Scientist: How does a small helical binder cover a site where aromatic and aliphatic side chains lie among charges and exposed backbone? Burying the greasy parts is favorable, but polar groups stripped of water need new partners. The target is a glutathione transferase from Holothuria leucospilota.

Target sequence: MPSYKLTYFNFMGIAEPIRILFHIAGVQFEDKRVPGPMGEGSKEWEKLKPNIGLGNLPVLEVDGKVLPQRPAILRYLAREHGFQPKSSWDIAQVDVVIATTLDLETAMDKYFFSLYEEKDPEKKKTLIKELTESCQEHLVKLGKLLKSNNEGTGWFVGDKITIADMIAFCTLHDGIPTLVETAVGDLSYMTNQEHLKAFVGRFKAEPKVSEWLDKRPKTQF

Starting minibinder, 67 residues: SKEDYKTHIAITAVVKKLFLETELAALLGKKQTAKNKKRIAEIRKLIAALEKMIRDYYEDEARENGQ

Predicted starting complex, target first:
Amino acid sequence: MPSYKLTYFNFMGIAEPIRILFHIAGVQFEDKRVPGPMGEGSKEWEKLKPNIGLGNLPVLEVDGKVLPQRPAILRYLAREHGFQPKSSWDIAQVDVVIATTLDLETAMDKYFFSLYEEKDPEKKKTLIKELTESCQEHLVKLGKLLKSNNEGTGWFVGDKITIADMIAFCTLHDGIPTLVETAVGDLSYMTNQEHLKAFVGRFKAEPKVSEWLDKRPKTQF
Amino acid sequence: SKEDYKTHIAITAVVKKLFLETELAALLGKKQTAKNKKRIAEIRKLIAALEKMIRDYYEDEARENGQ
């Protein structure tokens, strides 16, 4: 078994699907959490940044070799630990779910400067409405992908958990509630997404997922 | 770059703070049971931590921009 070390900040963030993969696989890894990237803790990151991979996180070290980029890390570990489907077509469908999930994340980031910088309460309300509508549009796409596989009653691809499920779960369970539910004050953005709600509950109920969610550091992001 | 990480974290902190402030306001308008008082105290701690992250972001931005 290779020696694994995952380096990220002390957040769930975009690294959390990788942590979930290790826990579902029952594979040991070092979960290194760098202080920062802002405030007093940023000094350690500033020293690390020029000497690690492409100068961004997360990175995975496999027997000392550095592999950057969350999607590459997830795909590598999927092959090594039995989460990649057998057929080329199903592997492509995993990629479709990953890309669709990343599009949703990108769309949510689109509003970050405007919402962060906007001081006028009425303009903030408009931005929040636009954010909600954009979220709903992307959730429709993700819901269609889920429903196209076993009528939405299982996983995104095939009959076993893949990295598609891991990344979508973290975005739906941790990411979207933090950003969109907070802004709207209710779950209206999830209207007509009963299959996605059921998926989140189903994935969360997996014993190793449930165990990790209970044990993981309690961070706000 | 650095701004990708910091800005993403800062916007998430601002949005989460808005949600917690809404919940706090609702709880302050209710009967102050032991359960509600405990949740209020928890929310205030969470807001304080988020406010520190937002301040750290502004301080770092000011230094990087020569302000």
């Amino acid at each position: 078994m290779p020696s694994y070390k995952l380096t990220y900040f002390n957040f769930m963030g975009i690294a959390e699907p990788i942590r979930i993969l290790f826990h579902i696989a029952g594979v040991q890894f070092e979960d290194k959490r760098v202080p920062g990237p802002m405030g007093e803790g940023s000094k350690e990151w500033e020293k690390l940044k020029p000497n690690i991979g492409l100068g961004n996180l997360p990175v995975l070290e496999v027997d000392g070799k550095v592999l950057p980029q969350r999607p590459a890390i997830l795909r590598y570990l999927a092959r090594e630990h039995g989460f990649q489907p057998k057929s080329s077509w199903d592997i492509a469908q995993v990629d479709v779910v990953i890309a669709t999930t990343l599009d949703l994340e990108t769309a949510m980031d689109k509003y970050f400067f405007s919402l962060y910088e906007e001081k006028d309460p009425e303009k903030k309300k408009t931005l929040i409405k636009e954010l909600t509508e954009s979220c709903q549009e992307h959730l429709v796409k993700l819901g269609k992908l889920l429903k196209s596989n076993n009528e939405g009653t299982g996983w995104f691809v095939g009959d076993k958990i893949t990295i598609a499920d891991m990344i979508a779960f973290c975005t739906l369970h941790d990411g979207i509630p933090t950003l969109v539910e907070t802004a709207v004050g209710d779950l209206s953005y999830m209207t007509n997404q009963e299959h996605l709600k059921a998926f989140v509950g189903r994935f969360k109920a997996e014993p190793k997922v449930s165990e990790w969610l209970d044990k993981r550091p309690k961070t706000q992001f | 770059s650095k701004e990708d990480y910091k800005t993403h974290i800062a916007i998430t902190a601002v949005v989460k703070k808005l949600f917690l402030e809404t919940e706090l306001a609702a709880l302050l308008g209710k009967k102050q049971t032991a359960k509600n008082k405990k949740r209020i105290a928890e929310i205030r701690k969470l807001i304080a931590a988020l406010e520190k992250m937002i301040r750290d972001y502004y301080e770092d931005e000011a230094r990087e921009n020569g302000q």

Colleague: All the structures and binding outcomes here come from computation, not measurement.

Scientist: What happens with V15S and F19R in the binder's first helix, plus L46H in its second?

Colleague: That variant ranks worse than the start. Originally, V15 rests against target L179 and T182, F19 against T182, and L46 against Q220, with a backbone hydrogen bond. Making all three polar plausibly costs hydrophobic contact, but the variant has no reliable pose to inspect.

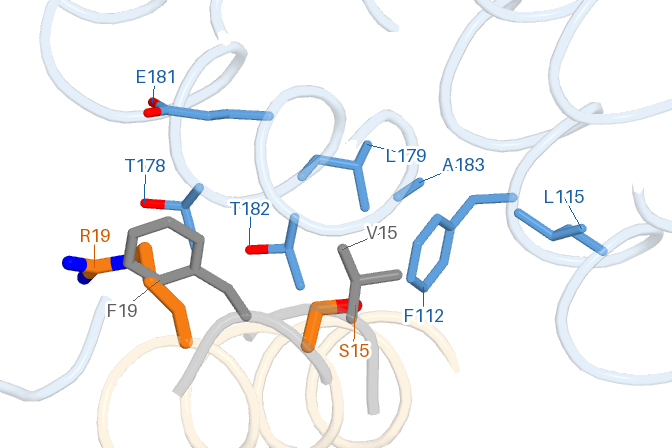
V15S and F19R near target L179 and T182, with old side chains gray, new ones orange and target residues blue. These views use one predicted model apiece and draw its polar contacts as dashes; some don't hold up in repeat predictions, and the text doesn't count them.

Scientist: And K6I, H8F and F19L, all in the first helix?

Colleague: Together they are expected to hurt. In the start, K6 lies against target P37 and M38, and H8 hydrogen-bonds to target D109. Phenylalanine cannot make that bond, but with three changes and an uncertain pose, none can be singled out.

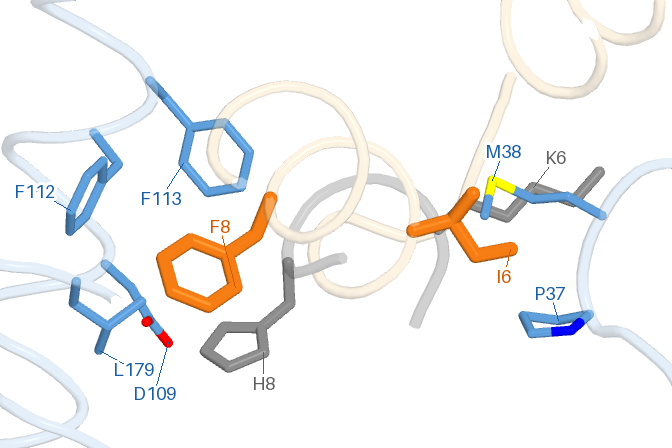
H8F and K6I near target P37, M38 and D109.

Scientist: What about K2Y, V15N and I54V?

Colleague: This set underperforms in silico. Binder K2, in a loop, has no steady partner, and I54, in the second helix, only grazes target Y116. That makes polar asparagine near target L179 a suspect, though no dependable pose confirms it.

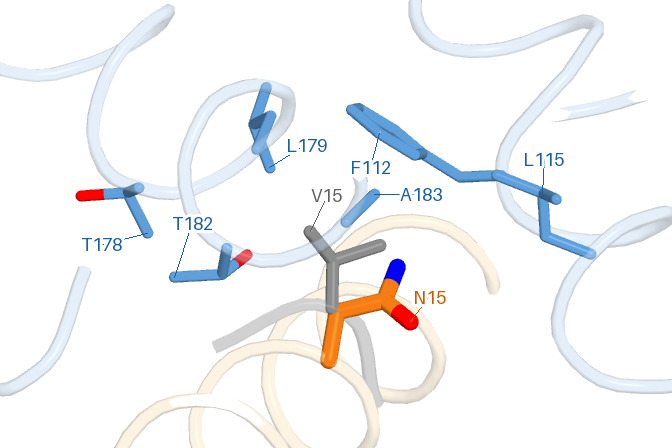
V15N near target L179 and T182.

Scientist: How does Y57F fare in the second helix?

Colleague: It ranks about level, so the start remains the incumbent, our best so far. The ring keeps target M38 and adds F112. The pose shifts, bringing binder A10 against target F112 but breaking binder H8's bond to target D109, among other exchanges that may cancel out.

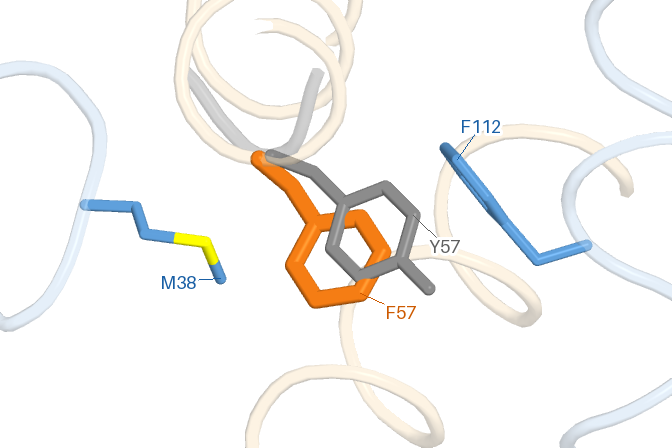
Y57F near target M38 and F112, with the old binder laid onto the new pose.

Scientist: And V15Q alone?

Colleague: The modelled interaction gets weaker, and the binder's placement becomes uncertain. Serine, asparagine and glutamine here all appear in poorer variants, suggesting that the patch around target L179 prefers a nonpolar partner.

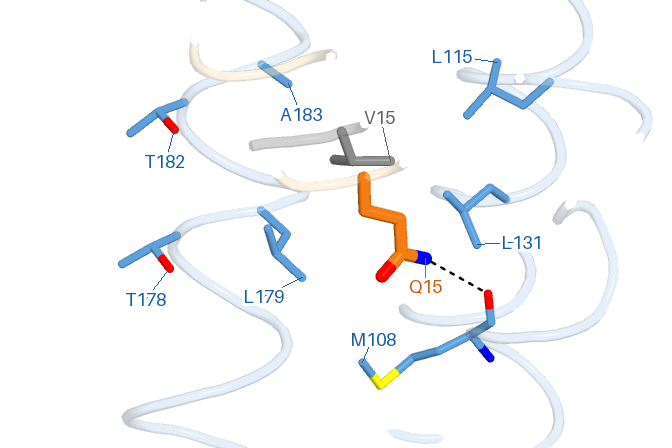
V15Q near target L115, L179 and T182.

Scientist: What does D60F do in the second helix?

Colleague: It ranks worse. The aspartate touches target M38 and hydrogen-bonds to the backbone of G39. A phenyl ring cannot replace that bond, although no trustworthy pose shows what it does instead.

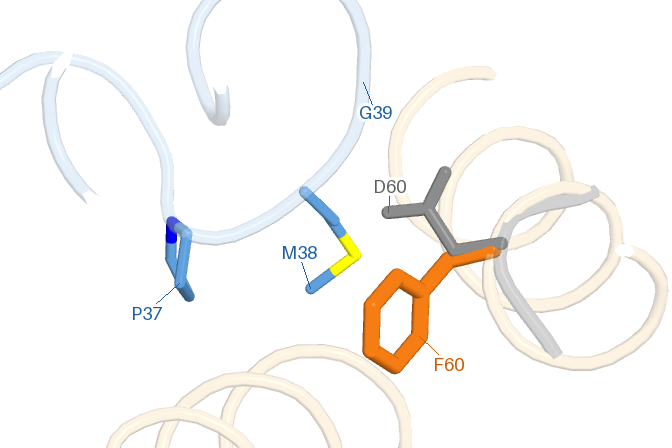
D60F laid onto the earlier pose, near target M38 and G39.

Scientist: And D60V?

Colleague: Valine also underperforms, again without a clear pose. Since both small and large hydrophobic replacements fall short, losing the bond to target G39 seems a likelier cause than bulk.

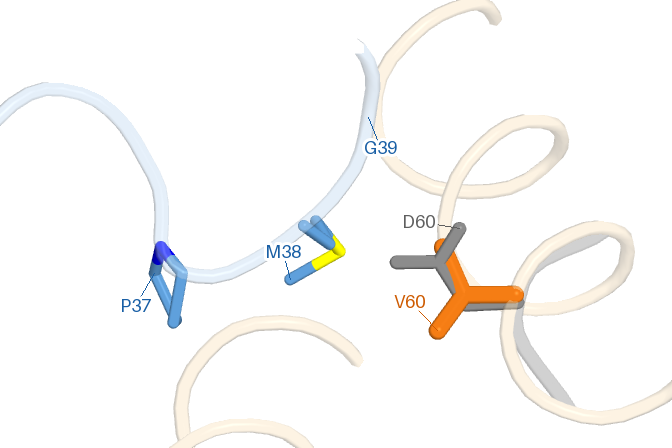
D60V laid onto the earlier pose, near target M38 and G39.

Scientist: What about L50R, in the same helix?

Colleague: It is expected to hurt. Leucine sits against target Q220 and F221, where a long, charged arginine may be hard to accommodate. That is inferred from the old contacts, since the new placement is unresolved.

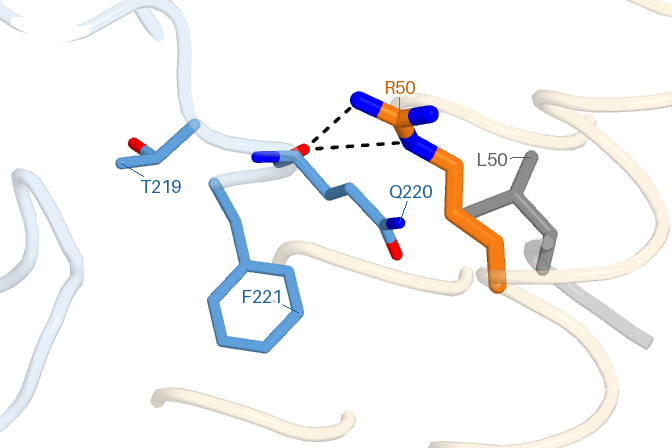
L50R near target Q220 and F221.

Scientist: Suppose T7W, F19T and D60Y come together?

Colleague: The variant ranks worse, leaving the start in place. It alters binder T7's contact with target F113, removes the ring beside T182 and gives up the carboxylate bonded to G39. This fits the other changes at binder D60, but there is no firm pose and no way to divide the blame.

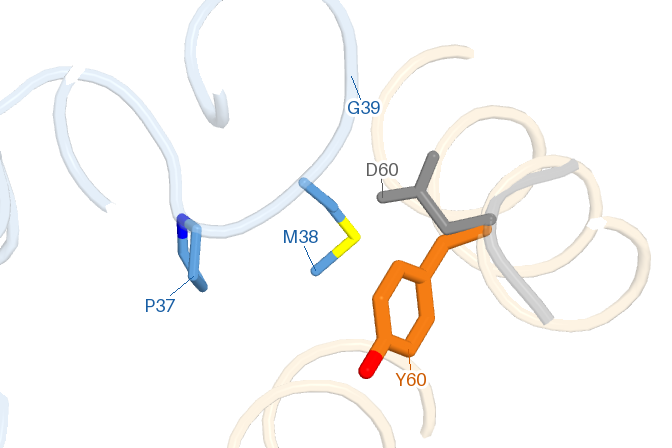
D60Y laid onto the earlier pose, near target P37, M38 and G39.

Scientist: What does Y5Q do, early in the first helix?

Colleague: It ranks far better and becomes the incumbent. Tyrosine contacts target F9, P37, W45, N56 and L57. Glutamine lets go of P37 and W45 but keeps the rest, including a hydrogen bond to the L57 backbone. The pose shifts: binder D4 forms a salt bridge with target K49, binder K2 reaches target F113, and binder F19 leaves target T182. Perhaps the slimmer side chain lets the helix settle better while preserving the backbone bond.

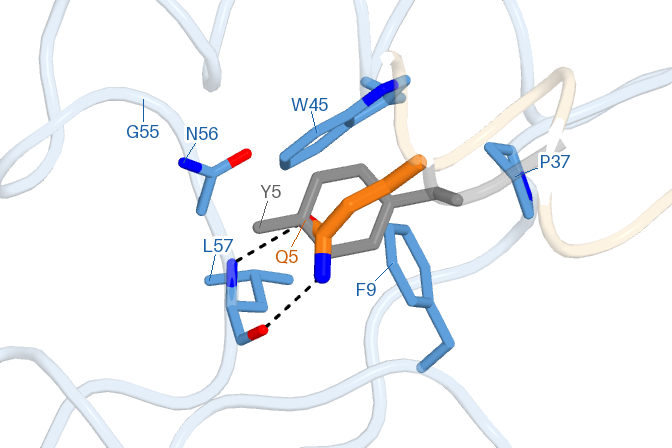
Y5Q near target F9, W45, N56 and L57.

Scientist: On that background, what about F19I?

Colleague: The modelled interaction weakens, so phenylalanine stays. Its ring now reaches target I128, L131 and V180, whereas isoleucine meets only L179. Binder K16 also loses its bond to the target Q220 backbone. The shorter, branched side chain probably cannot span this hydrophobic patch.

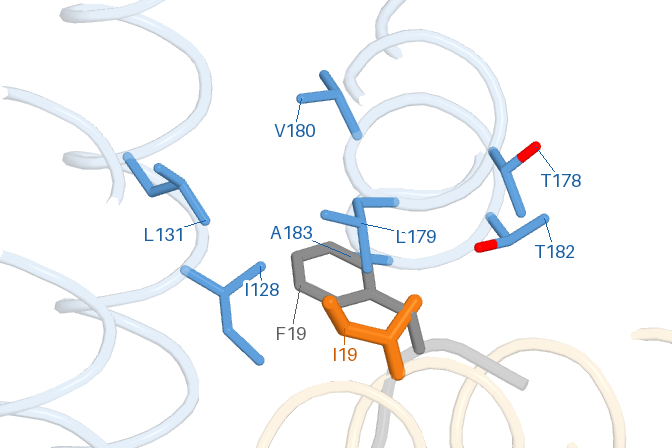
F19I near target I128, L131, L179 and V180.

Scientist: And A49E in the second helix?

Colleague: That is expected to help, and it is carried forward. Alanine merely touches target Q220, while glutamate hydrogen-bonds to it, and binder K16 gains a bond to it too. Satisfying this polar residue apparently outweighs lost packing, including that of binder L50 on target F221.

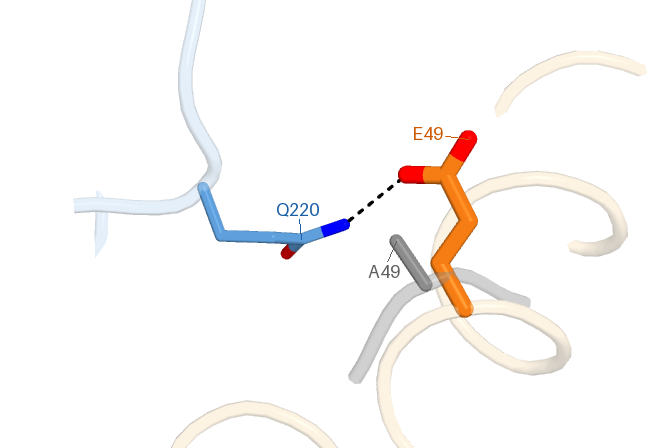
A49E beside target Q220.

Scientist: How about K16R, R39Y and L50N?

Colleague: They rank far worse than the incumbent. Binder R16 keeps the bond to the target Q220 backbone, N50 trades packing on Q220 for a hydrogen bond, and Y39 loses a marginal contact with target T182. Farther off, binder V15 loses target L115, and binder F19 loses target I128 and L131. That lost hydrophobic packing may explain the drop, but no single change is isolated.

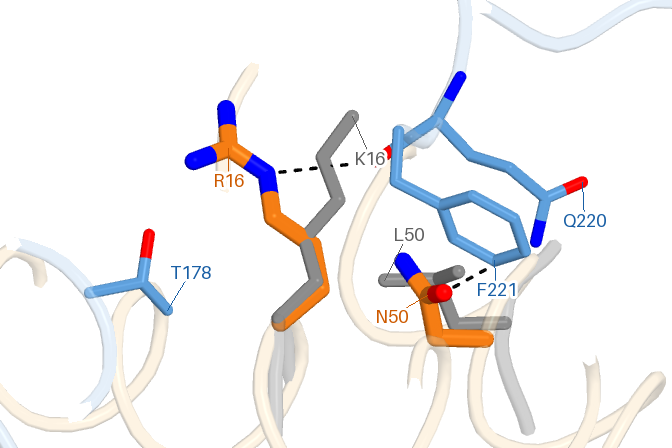
K16R and L50N near target Q220 and F221, with the old binder laid onto the new pose.

Scientist: What happens with E3Y, T12Y and T22M?

Colleague: This variant outperforms the incumbent in silico and replaces it. In the binder's opening loop, E3 has no steady partner, while Y3 lies on target F113 and hydrogen-bonds to E117. In the first helix, T12 touches target L179 and F221; Y12 keeps F221, reaches F112 and I176, and bonds to D109. Binder M22 meets target I128, where threonine only brushes A183. Tyrosine's ring and hydroxyl seem suited to this aromatic, acidic surface, though the credit belongs to the set.

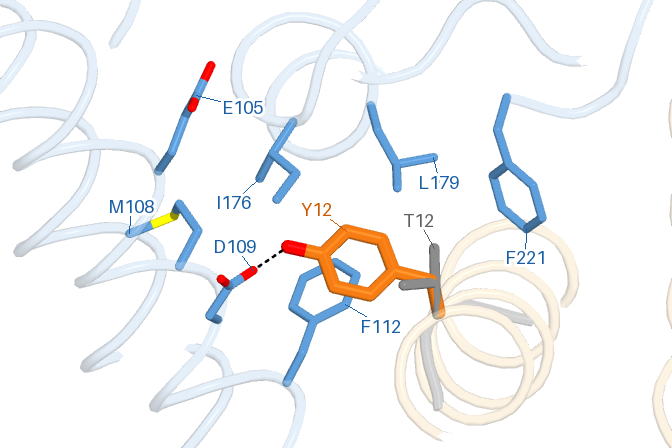
T12Y near target D109, F112, I176 and F221.

Scientist: And H8K?

Colleague: The ranking hardly moves, so histidine stays. Lysine keeps the contact with target F113 and turns the hydrogen bond to D109 into a salt bridge. The cost of desolvating those charges may offset their attraction.

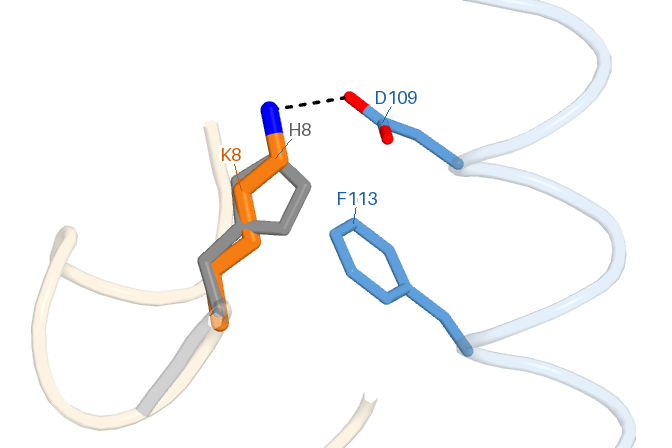
H8K beside target D109 and F113.

Scientist: What about H8Q with R63K and G66N?

Colleague: It is roughly a tie, and the incumbent stands. Binder Q8 touches target F113 without bonding to D109, while positions 63 and 66, late in the second helix, have no steady target contact before or after. The bond from position 8 therefore looks dispensable in this setting.

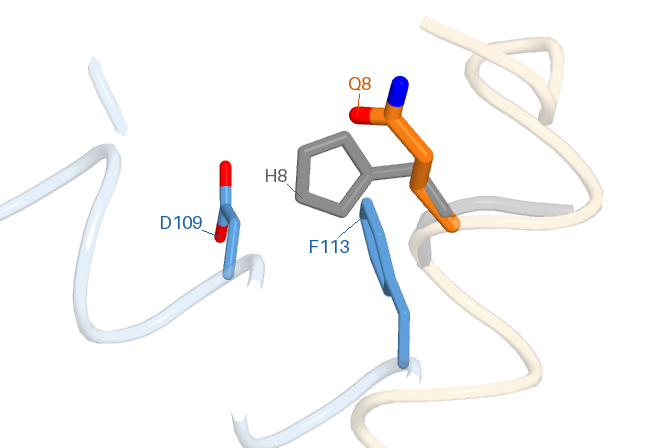
H8Q beside target D109 and F113.

Scientist: And D4W, I9K and V14F?

Colleague: The modelled interaction gets far weaker, with no credible pose. Binder D4 can no longer pair with target K49, a charge replaces binder I9 among target F9, F11, P37 and M38, and a larger ring replaces binder V14 beside target Y116. Any of these could contribute.

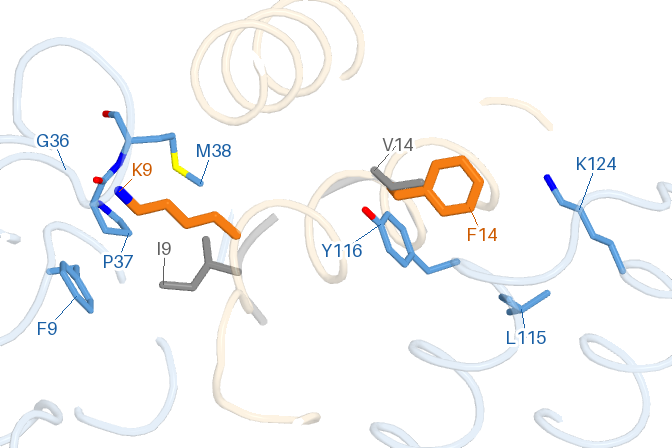
I9K and V14F laid onto the earlier pose, near target F9, P37, M38 and Y116.

Scientist: Which design comes out best overall?

Colleague: The one carrying E3Y, Y5Q, T12Y, T22M and A49E. It ranks far better than the start, and its interface is predicted with confidence.

Its sequence: SKYDQKTHIAIYAVVKKLFLEMELAALLGKKQTAKNKKRIAEIRKLIAELEKMIRDYYEDEARENGQ

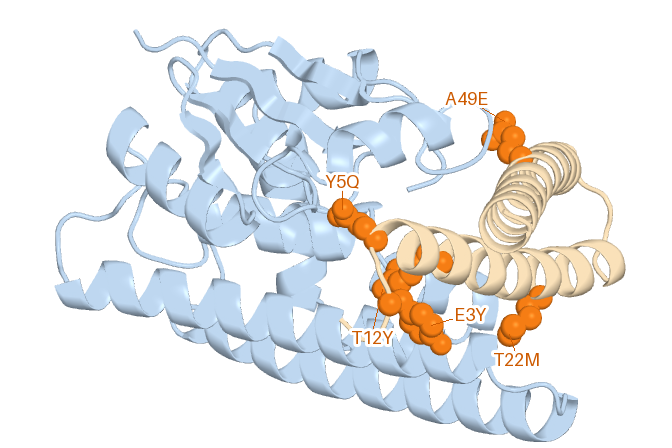
The whole final complex, with the target pale blue, the binder pale orange and side chains that differ from the start as orange spheres.

Scientist: So what does this target want from a binder?

Colleague: The predictions favor a nonpolar face on the first helix: binder I9 against target F9 and F11, V15 against F112 and L115, and an aromatic F19 among L131, L179 and V180. They also favor tyrosines at binder positions 3 and 12 with methionine at 22, as a group.

Around that face, they favor well-placed polar partners: above all binder Q5 at the target L57 backbone, along with E49 and K16 at target Q220, D60 at the target G39 backbone, and probably D4 opposite target K49. Binder position 8 tolerates lysine or glutamine, and position 57 phenylalanine.

They argue against polar residues at binder position 15, hydrophobic ones at 60, arginine at 50, isoleucine at 19 and tyrosine at 5. A charge at 9 is suspect too, though it appears only alongside other changes.